# Design review: a minibinder against an ASCH domain-containing protein

The starting design was a 67-residue minibinder that laid its first helix and second strand against a largely helical surface of the target, an ASCH domain-containing protein.

Target sequence: MSLEKLRFVKNIDDSGWAYKDWQKGSQQHLHWSKGGEANANKAQLGDLVLLVQKPNHIQEARATHLVEVTSSAAETIADDNWGIVRQVSVIWVADFTHEASIPRDRDLFGWKRQRPQGTNLVELEKVKDGTLFQFWHSPNIFQRHVAGMLRLIEE

Starting binder sequence: EPYVSDLAREAAREAARALRAEGIDVEIVYPKADPDLTYEEQRRRVEAEGNFLFADDDGRAFILRRR

Modelled complex:
């Protein structure tokens, strides 16, 4: 089964595993830094976002969550550096008890790690100056690869 | 054969499965990196042959060769 609505990747900048306690099927807040509302609003209701993070003890960035956007717009819930949010449903979460098996970003994307720095959404069709989907031949093939790597293919 | 992590092997298998589901018949090849080529030069060669360069330029290249 392909992930037809998978449109974004978002990196998480934290010294440890952010959102480690998120569980599949739960509703959660995905956070943006102050000034990030316009970026947060790029995702539409129902879009899927792949979360990638590289805490201090990990040498290569890892894909740790797949989430579905369940709110229609960004909200400001606190006047602090991380108070802009979108409500999300957790579709997949990595097994943090086996960190060595968590998918690496390079194995998922097939490219050297060149993704924008910071915590903004990056449209998958624009990754590597728009060549990600050219490399994968089509968005559908890439999305099938992600589904396989996250073991979301049902028998 | 060159050193390849279990994750890289899994990624190559899943990539091949995704391609085959869309009708593209491929085999997984683990060629030695050519130190005389930049990543871009290697990518252009692979694509000119109708193949896919899956891995990055850290010397763990996976070519999904179209049969």
């Amino acid at each position: 089964m392909s992930l037809e609505k998978l449109r974004f990747v978002k990196n998480i900048d934290d010294s440890g595993w952010a959102y480690k306690d998120w569980q599949k099927g739960s509703q959660q807040h995905l956070h943006w830094s102050k000034g990030g509302e316009a970026n947060a609003n790029k995702a539409q209701l129902g879009d899927l976002v792949l979360l990638v993070q590289k805490p201090n003890h990990i040498q290569e960035a890892r894909a740790t969550h797949l989430v579905e956007v369940t709110s229609s717009a960004a909200e400001t819930i606190a006047d602090d550096n991380w108070g802009i949010v979108r409500q999300v449903s957790v579709i997949w979460v990595a097994d943090f008890t086996h960190e060595a098996s968590i998918p690496r970003d390079r194995d998922l994307f097939g490219w050297k790690r060149q993704r924008p720095q910071g915590t903004n959404l990056v449209e998958l069709e624009k990754v590597k100056d728009g060549t990600l989907f050219q490399f994968w031949h089509s968005p559908n093939i890439f999305q099938r690869h992600v589904a396989g790597m996250l073991r979301l293919i049902e028998e | 054969e060159p050193y390849v992590s279990d994750l890289a092997r899994e990624a190559a298998r899943e990539a091949a499965r995704a391609l085959r589901a869309e009708g593209i018949d491929v085999e997984i090849v683990y060629p030695k990196a050519d130190p005389d080529l930049t990543y871009e030069e290697q990518r252009r060669r692979v694509e000119a042959e109708g193949n896919f360069l899956f891995a990055d330029d850290d010397g763990r290249a996976f070519i999904l060769r179209r049969r």

All structures and effects on binding described here were computed, and none was measured in a laboratory.

Along the binder's first helix, Leu7 rested on target Ser101 and Arg104, Ala11 on target Asp107 and Met149, and Ala15 on target Trp136, while Ala18 and Leu19 met target Ile141. Salt bridges flanked this patch, from binder Glu10 to target Arg151 and from binder Glu22 to target Arg144. On the binder's second strand, Phe52 touched target His137, and Phe54 lay against target Asp107, Gly110, Phe135 and Trp136.

## Glu14 to Ser

Mutating Glu14 to Ser was likely a large improvement. The glutamate had lain against target Gly148 and Met149. Serine kept the latter contact and hydrogen-bonded to both the backbone and side chain of target His145, while binder Phe52 settled onto target Phe135 and Trp136. Either the new bonds or the removal of a long, charged side chain could have been responsible. This became the working design.

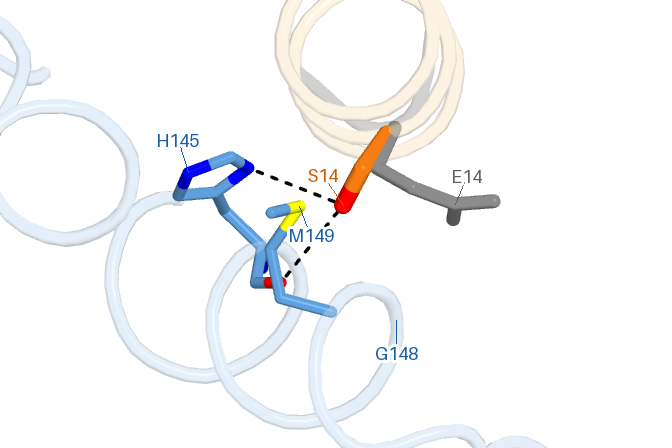
Glu14 to Ser beside target His145, Gly148 and Met149, with the old side chain gray, the new one orange and target residues blue. Dashes in these pictures mark polar contacts in a single prediction; some don't hold up in repeat predictions, and the text doesn't count them.

## Ala15 to His

The Ala15 to His design seemed, in prediction, to bind far less strongly than the working design. Histidine still touched target Trp136, but the backbone hydrogen bond to target His145 disappeared, as did contacts from other binder residues to target Phe135, His137 and Asn140. The ring was probably too bulky for a helix seated so closely. Ala15 stayed.

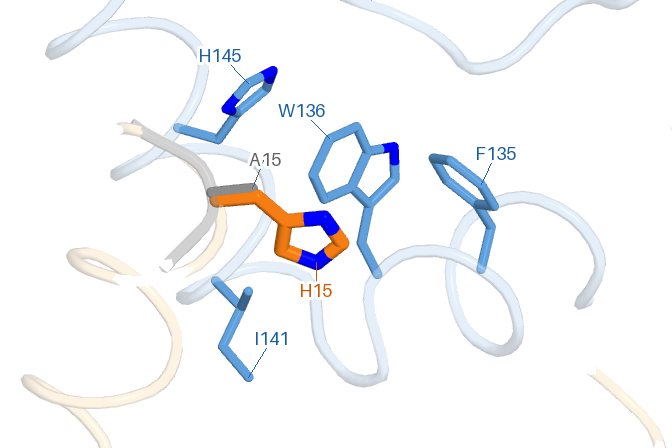
Ala15 to His, with target Phe135, Trp136, Ile141 and His145.

## Ala11 to Val

Ala11 to Val came out as a large predicted regression. The binder shifted, and valine met target Trp136 instead of Asp107 and Met149. Binder Glu10 lost its salt bridge and Ala15 its backbone hydrogen bond, suggesting that the branched side chain had displaced the helix. The mutation was dropped.

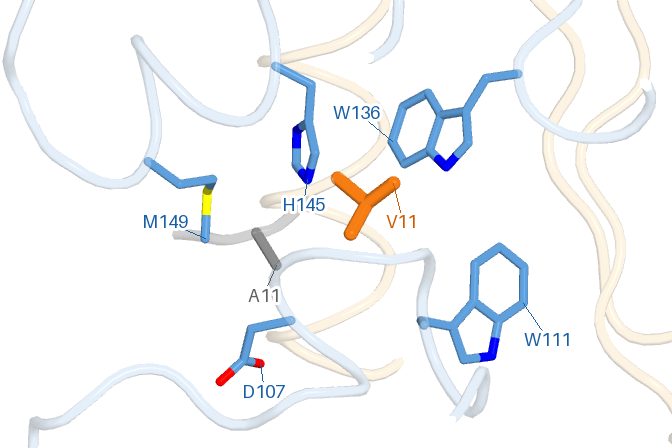
Ala11 to Val, with target Asp107, Trp111, Trp136, His145 and Met149.

## Phe52 to Tyr

With Phe52 to Tyr, modelled binding held steady. The ring stayed on target Phe135 and Trp136, and tyrosine added hydrogen bonds to target His137 and the backbone of Phe135. These may only have repaid the cost of taking the hydroxyl out of water. The working design kept phenylalanine.

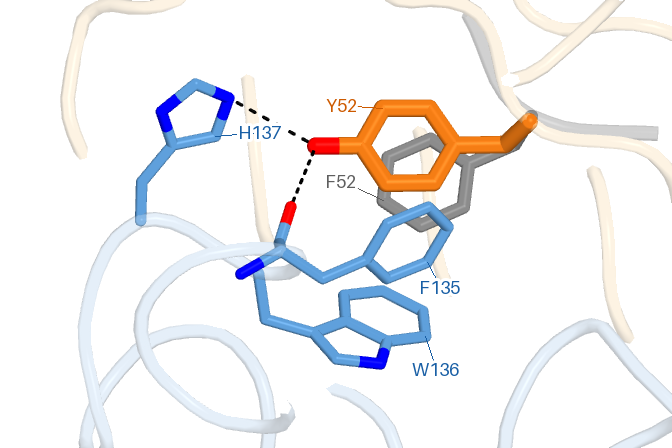
Phe52 to Tyr, with target Phe135, Trp136 and His137.

## Ala15 to Glu

Ala15 to Glu was likely a severe setback. Alanine had fitted against target Trp136, but this variant could not be placed reliably, so its contacts were unknown. As with histidine, crowding was a plausible cause, here perhaps worsened by burying a charge. Alanine was retained.

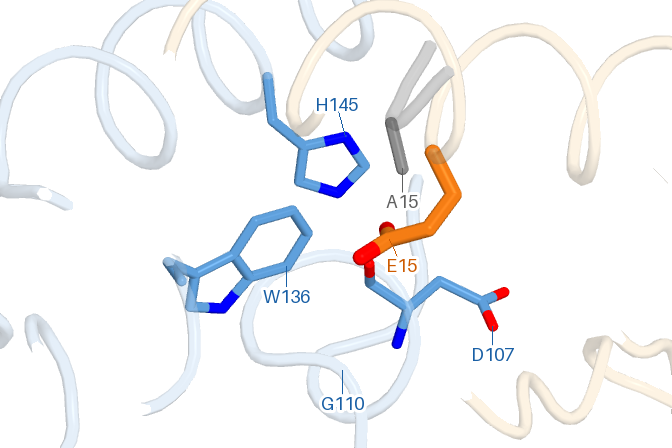
Ala15 to Glu, laid onto the earlier design's pose, with target Asp107, Gly110, Trp136 and His145.

## Phe52 to Ile

The Phe52 to Ile design appeared in the model to bind about as strongly as the working design. Isoleucine held on to target Phe135 but no longer reached Trp136, which suggested that a sizeable nonpolar side chain could serve without being aromatic. It was not carried forward.

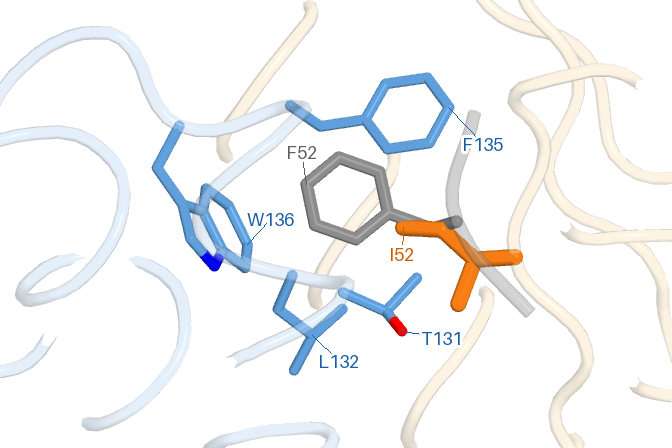
Phe52 to Ile, with target Thr131, Leu132, Phe135 and Trp136.

## Glu22 to Lys

For Glu22 to Lys, the computed result was a steep regression. Near the end of the first helix, glutamate had hydrogen-bonded to target Asn140, touched Ile141 and paired with Arg144. The lysine variant gave no dependable pose, although repulsion from that arginine was a reasonable explanation. Glu22 stayed.

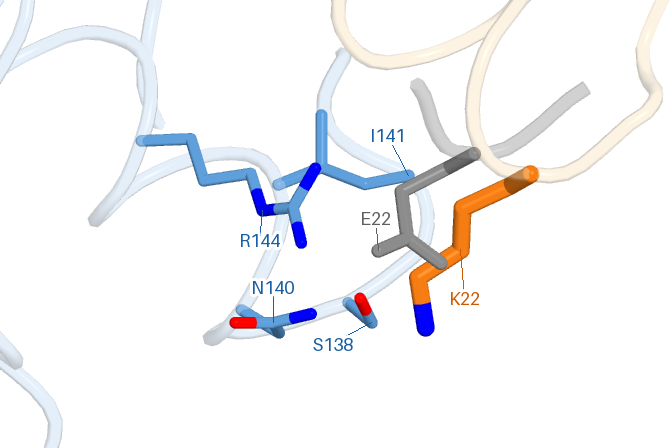
Glu22 to Lys, with target Ser138, Asn140, Ile141 and Arg144.

## Leu64 to Val

With Leu64 to Val, predicted binding improved over the working design. Neither residue, on the binder's third strand, made lasting contact with the target, and binder Glu22 lost its hydrogen bond to target Asn140. The contacts did not explain the gain. The working design now carried both Ser14 and Val64.

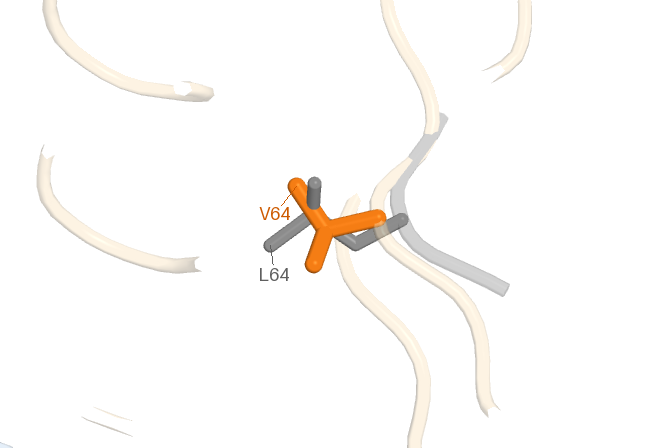
Leu64 to Val, with no target residue near enough to be drawn.

## Ala55 to Leu

Ala55 to Leu was likely a wash. This second-strand position formed backbone hydrogen bonds to target Arg104 and Arg106 both before and after. Such bonds do not require a particular side chain, which probably explained the tolerance. Leucine was not adopted.

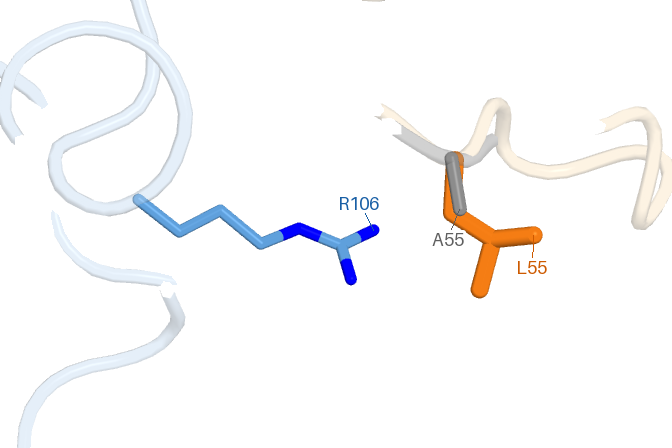
Ala55 to Leu, with target Arg106.

## Phe52 to Ser

Prediction suggested that the Phe52 to Ser design bound much more weakly than the working design. Serine gave up the packing against target Phe135 and Trp136. Binder Glu47 also left target Phe135, and binder Ala55 lost its bond to target Arg104. Since tyrosine and isoleucine had been tolerated, the missing ingredient appeared to be hydrophobic bulk. Serine was discarded.

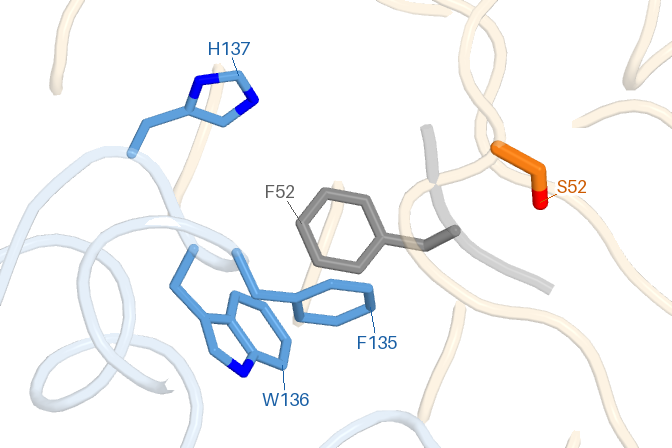
Phe52 to Ser, with target Phe135, Trp136 and His137.

## Glu22 to Asp

Glu22 to Asp registered no real change in predicted binding. The shorter acid still touched target Ile141 but lost the salt bridge to target Arg144, while binder Asp56 gained one to target Arg104. Set beside the lysine result, this suggested that avoiding a positive charge mattered more than that particular bridge. Glutamate remained.

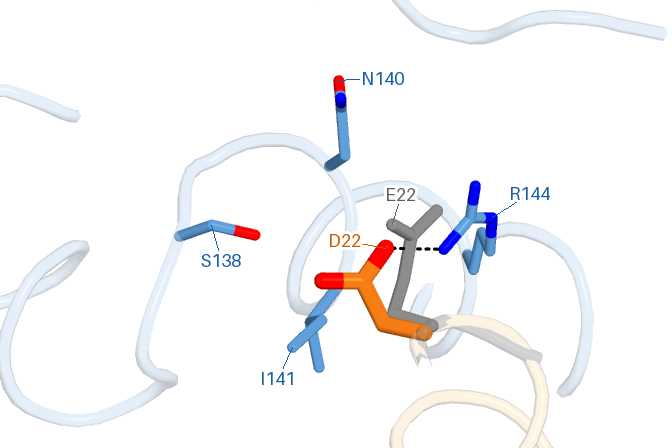
Glu22 to Asp, with target Ser138, Asn140, Ile141 and Arg144.

## Arg17 to Glu

After Arg17 to Glu, computed binding stayed level. Arginine had only grazed target Gly148, and glutamate found no consistent partner. Despite small contact gains elsewhere, this helix position seemed too peripheral for a charge reversal to matter, and the mutation was set aside.

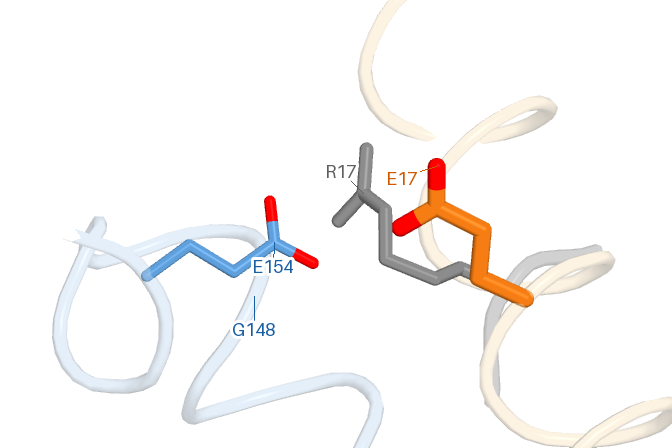
Arg17 to Glu, with target Gly148 and Glu154.

## Tyr3 to Asp

Tyr3 to Asp was likely neutral. The tyrosine, in the binder's opening loop, had just brushed target Ala100, and aspartate made no stable contact. There was apparently little to lose here. The working design was unchanged.

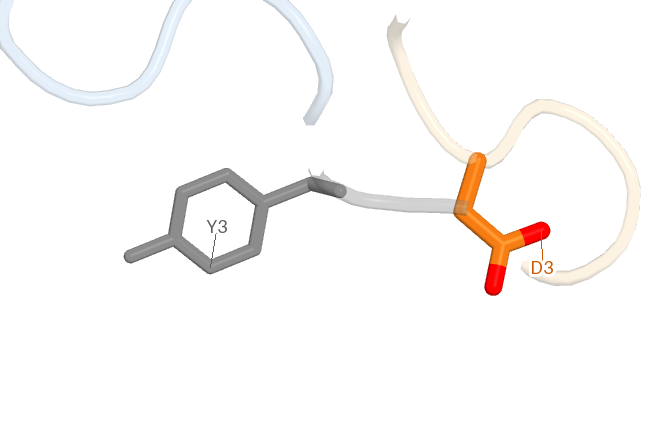
Tyr3 to Asp, with the old binder laid onto the new pose and no target residue near enough to be drawn.

## Leu53 to Met

The Leu53 to Met design seemed to match the working design in predicted affinity. Both side chains merely skimmed target Gly110, consistent with the way neighbouring residues on a strand point in opposite directions. Binder Ser14 gained a hydrogen bond to the backbone of target Met149 without evident benefit. Leucine stayed.

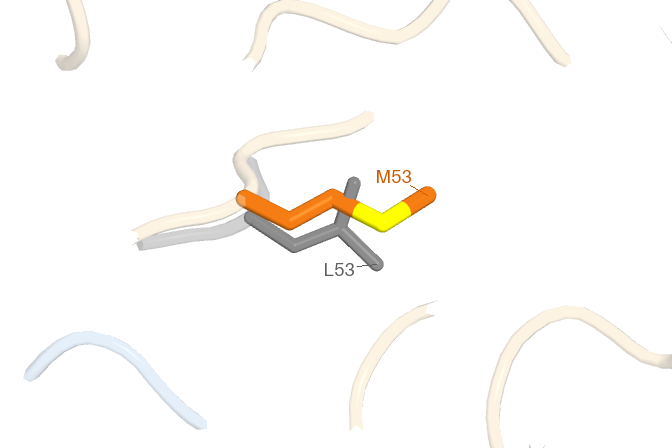
Leu53 to Met, with no target residue close enough to be shown.

## Ser14 to Ala

For Ser14 to Ala, the prediction was essentially no change. Alanine kept the contact with target Met149 but lost both hydrogen bonds to target His145. The earlier gain at this position therefore probably owed more to replacing glutamate with something small than to the serine's bonds. Ser14 was retained.

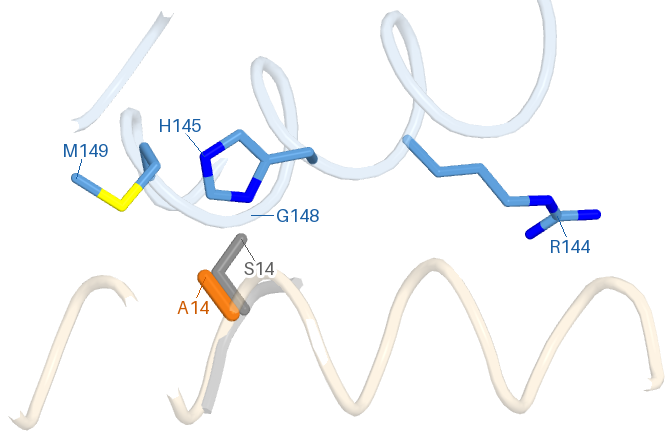
Ser14 to Ala, with target Arg144, His145, Gly148 and Met149.

## Phe54 to Gln

With Phe54 to Gln, modelled binding deteriorated sharply. The ring had rested on target Asp107, whereas glutamine touched target Gly110. Binder Ala55 lost its backbone bonds to target Arg104 and Arg106, and binder Glu47 parted from target Phe135. The rigid, nonpolar ring may have positioned the strand in a way that a flexible amide could not. Phenylalanine stayed.

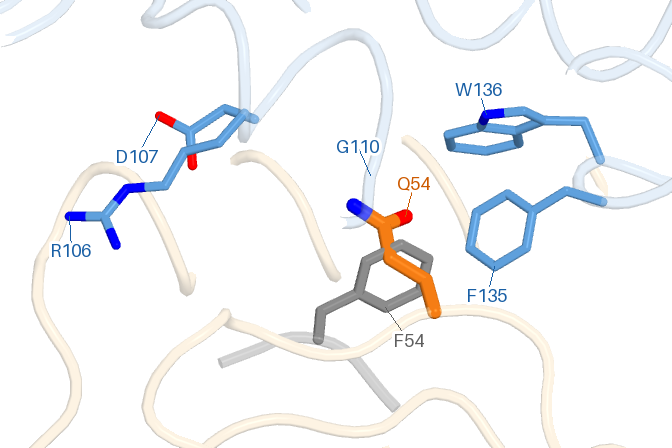
Phe54 to Gln, with the old binder laid onto the new pose, beside target Arg106, Asp107, Gly110, Phe135 and Trp136.

## Tyr3 to Phe

Tyr3 to Phe likely made little difference. Phenylalanine leaned on target Ser101 in place of the tyrosine's faint contact with target Ala100. Together with the aspartate result, this implied that the side chain contributed little. It was not kept.

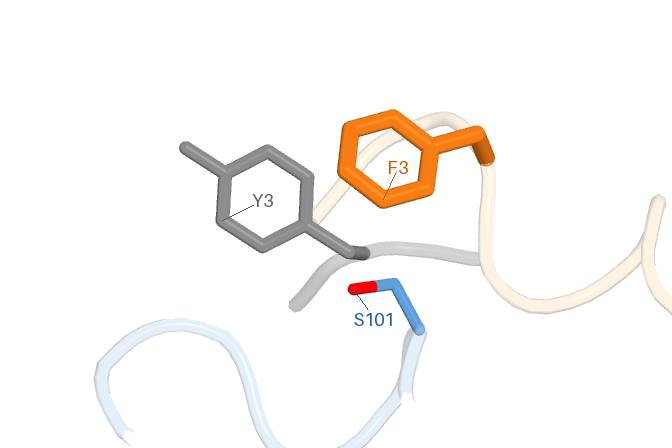
Tyr3 to Phe, with the old binder laid onto the new pose, beside target Ser101.

## Ile24 to Val

The Ile24 to Val design was expected to bind about as well as the working design. From the loop after the first helix, both residues reached target His137, so the extra methyl group seemed dispensable. Isoleucine remained.

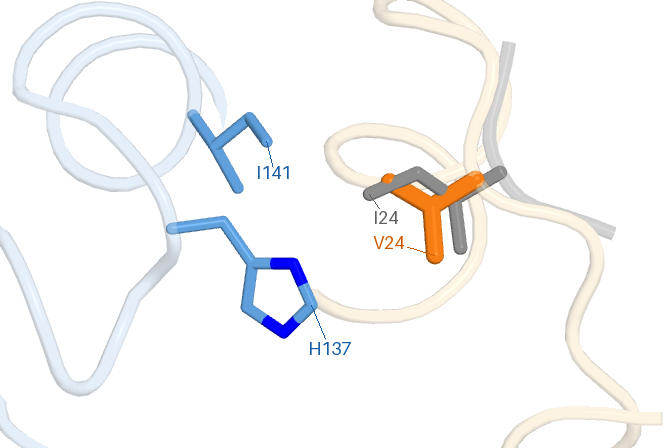
Ile24 to Val, with target His137 and Ile141.

## Ala11 to Ile

Ala11 to Ile marked a large regression in predicted binding. Isoleucine preserved the contacts with target Asp107 and Met149, but binder Leu7 came away from target Arg104, and binder Ala55 lost its bond to target Arg106. As with valine, added branched bulk appeared to be paid for elsewhere in the interface. The mutation was rejected.

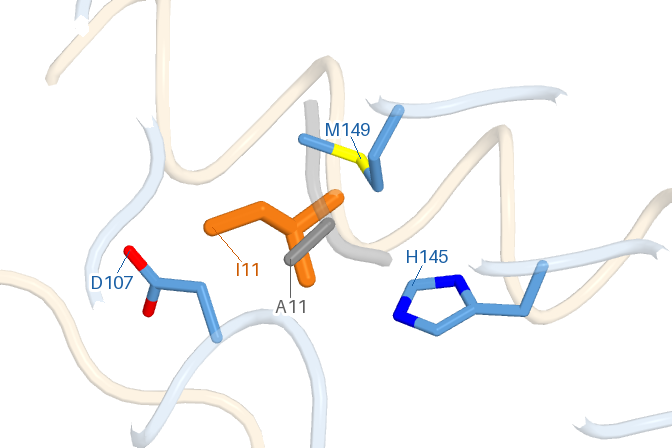
Ala11 to Ile, with target Asp107, His145 and Met149.

## Glu14 to Ser with Leu64 to Val

The best design overall combined Glu14 to Ser and Leu64 to Val. It was predicted to bind far better than the starting design, and its interface was modelled with confidence.

Final binder sequence: EPYVSDLAREAARSAARALRAEGIDVEIVYPKADPDLTYEEQRRRVEAEGNFLFADDDGRAFIVRRR

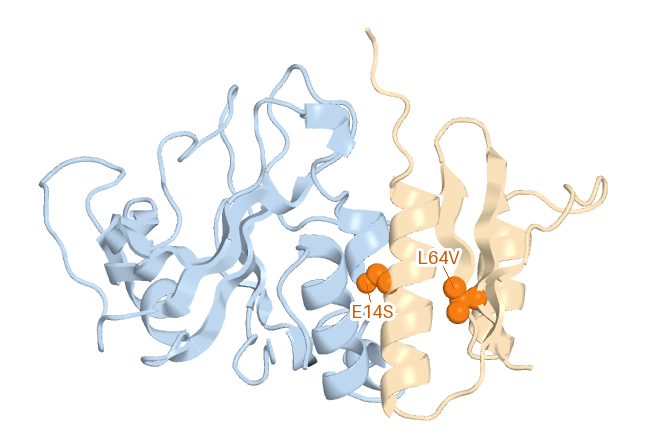
The whole final complex, with the target pale blue, the binder pale orange and the mutated side chains, Ser14 and Val64, as orange spheres.

## What this target wants from a binder

The predictions favored a helix presenting small side chains to target Asp107, Trp136, His145 and Met149: alanine at binder positions 11 and 15, and serine or alanine at 14. Binder Leu7, Ala18 and Leu19 extended that face, and Glu10 paired with target Arg151, although these were never varied. Binder position 22, near target Arg144, accepted either acid.

On the second strand, the predictions favored a large hydrophobic side chain at binder position 52 (phenylalanine, tyrosine or isoleucine) against target Phe135, and phenylalanine at 54, next to the backbone bonds from position 55 to target Arg104 and Arg106. Binder Val64 was preferred to leucine for reasons the contacts left open, while positions 3, 17, 24, 53 and 55 tolerated the substitutions tried.

Extra hydrogen bonds alone brought no reliable predicted gain. The changes to avoid were added bulk at binder positions 11 and 15, glutamate at 14, a positive charge at 22, and small or flexible polar residues in place of the rings at 52 and 54.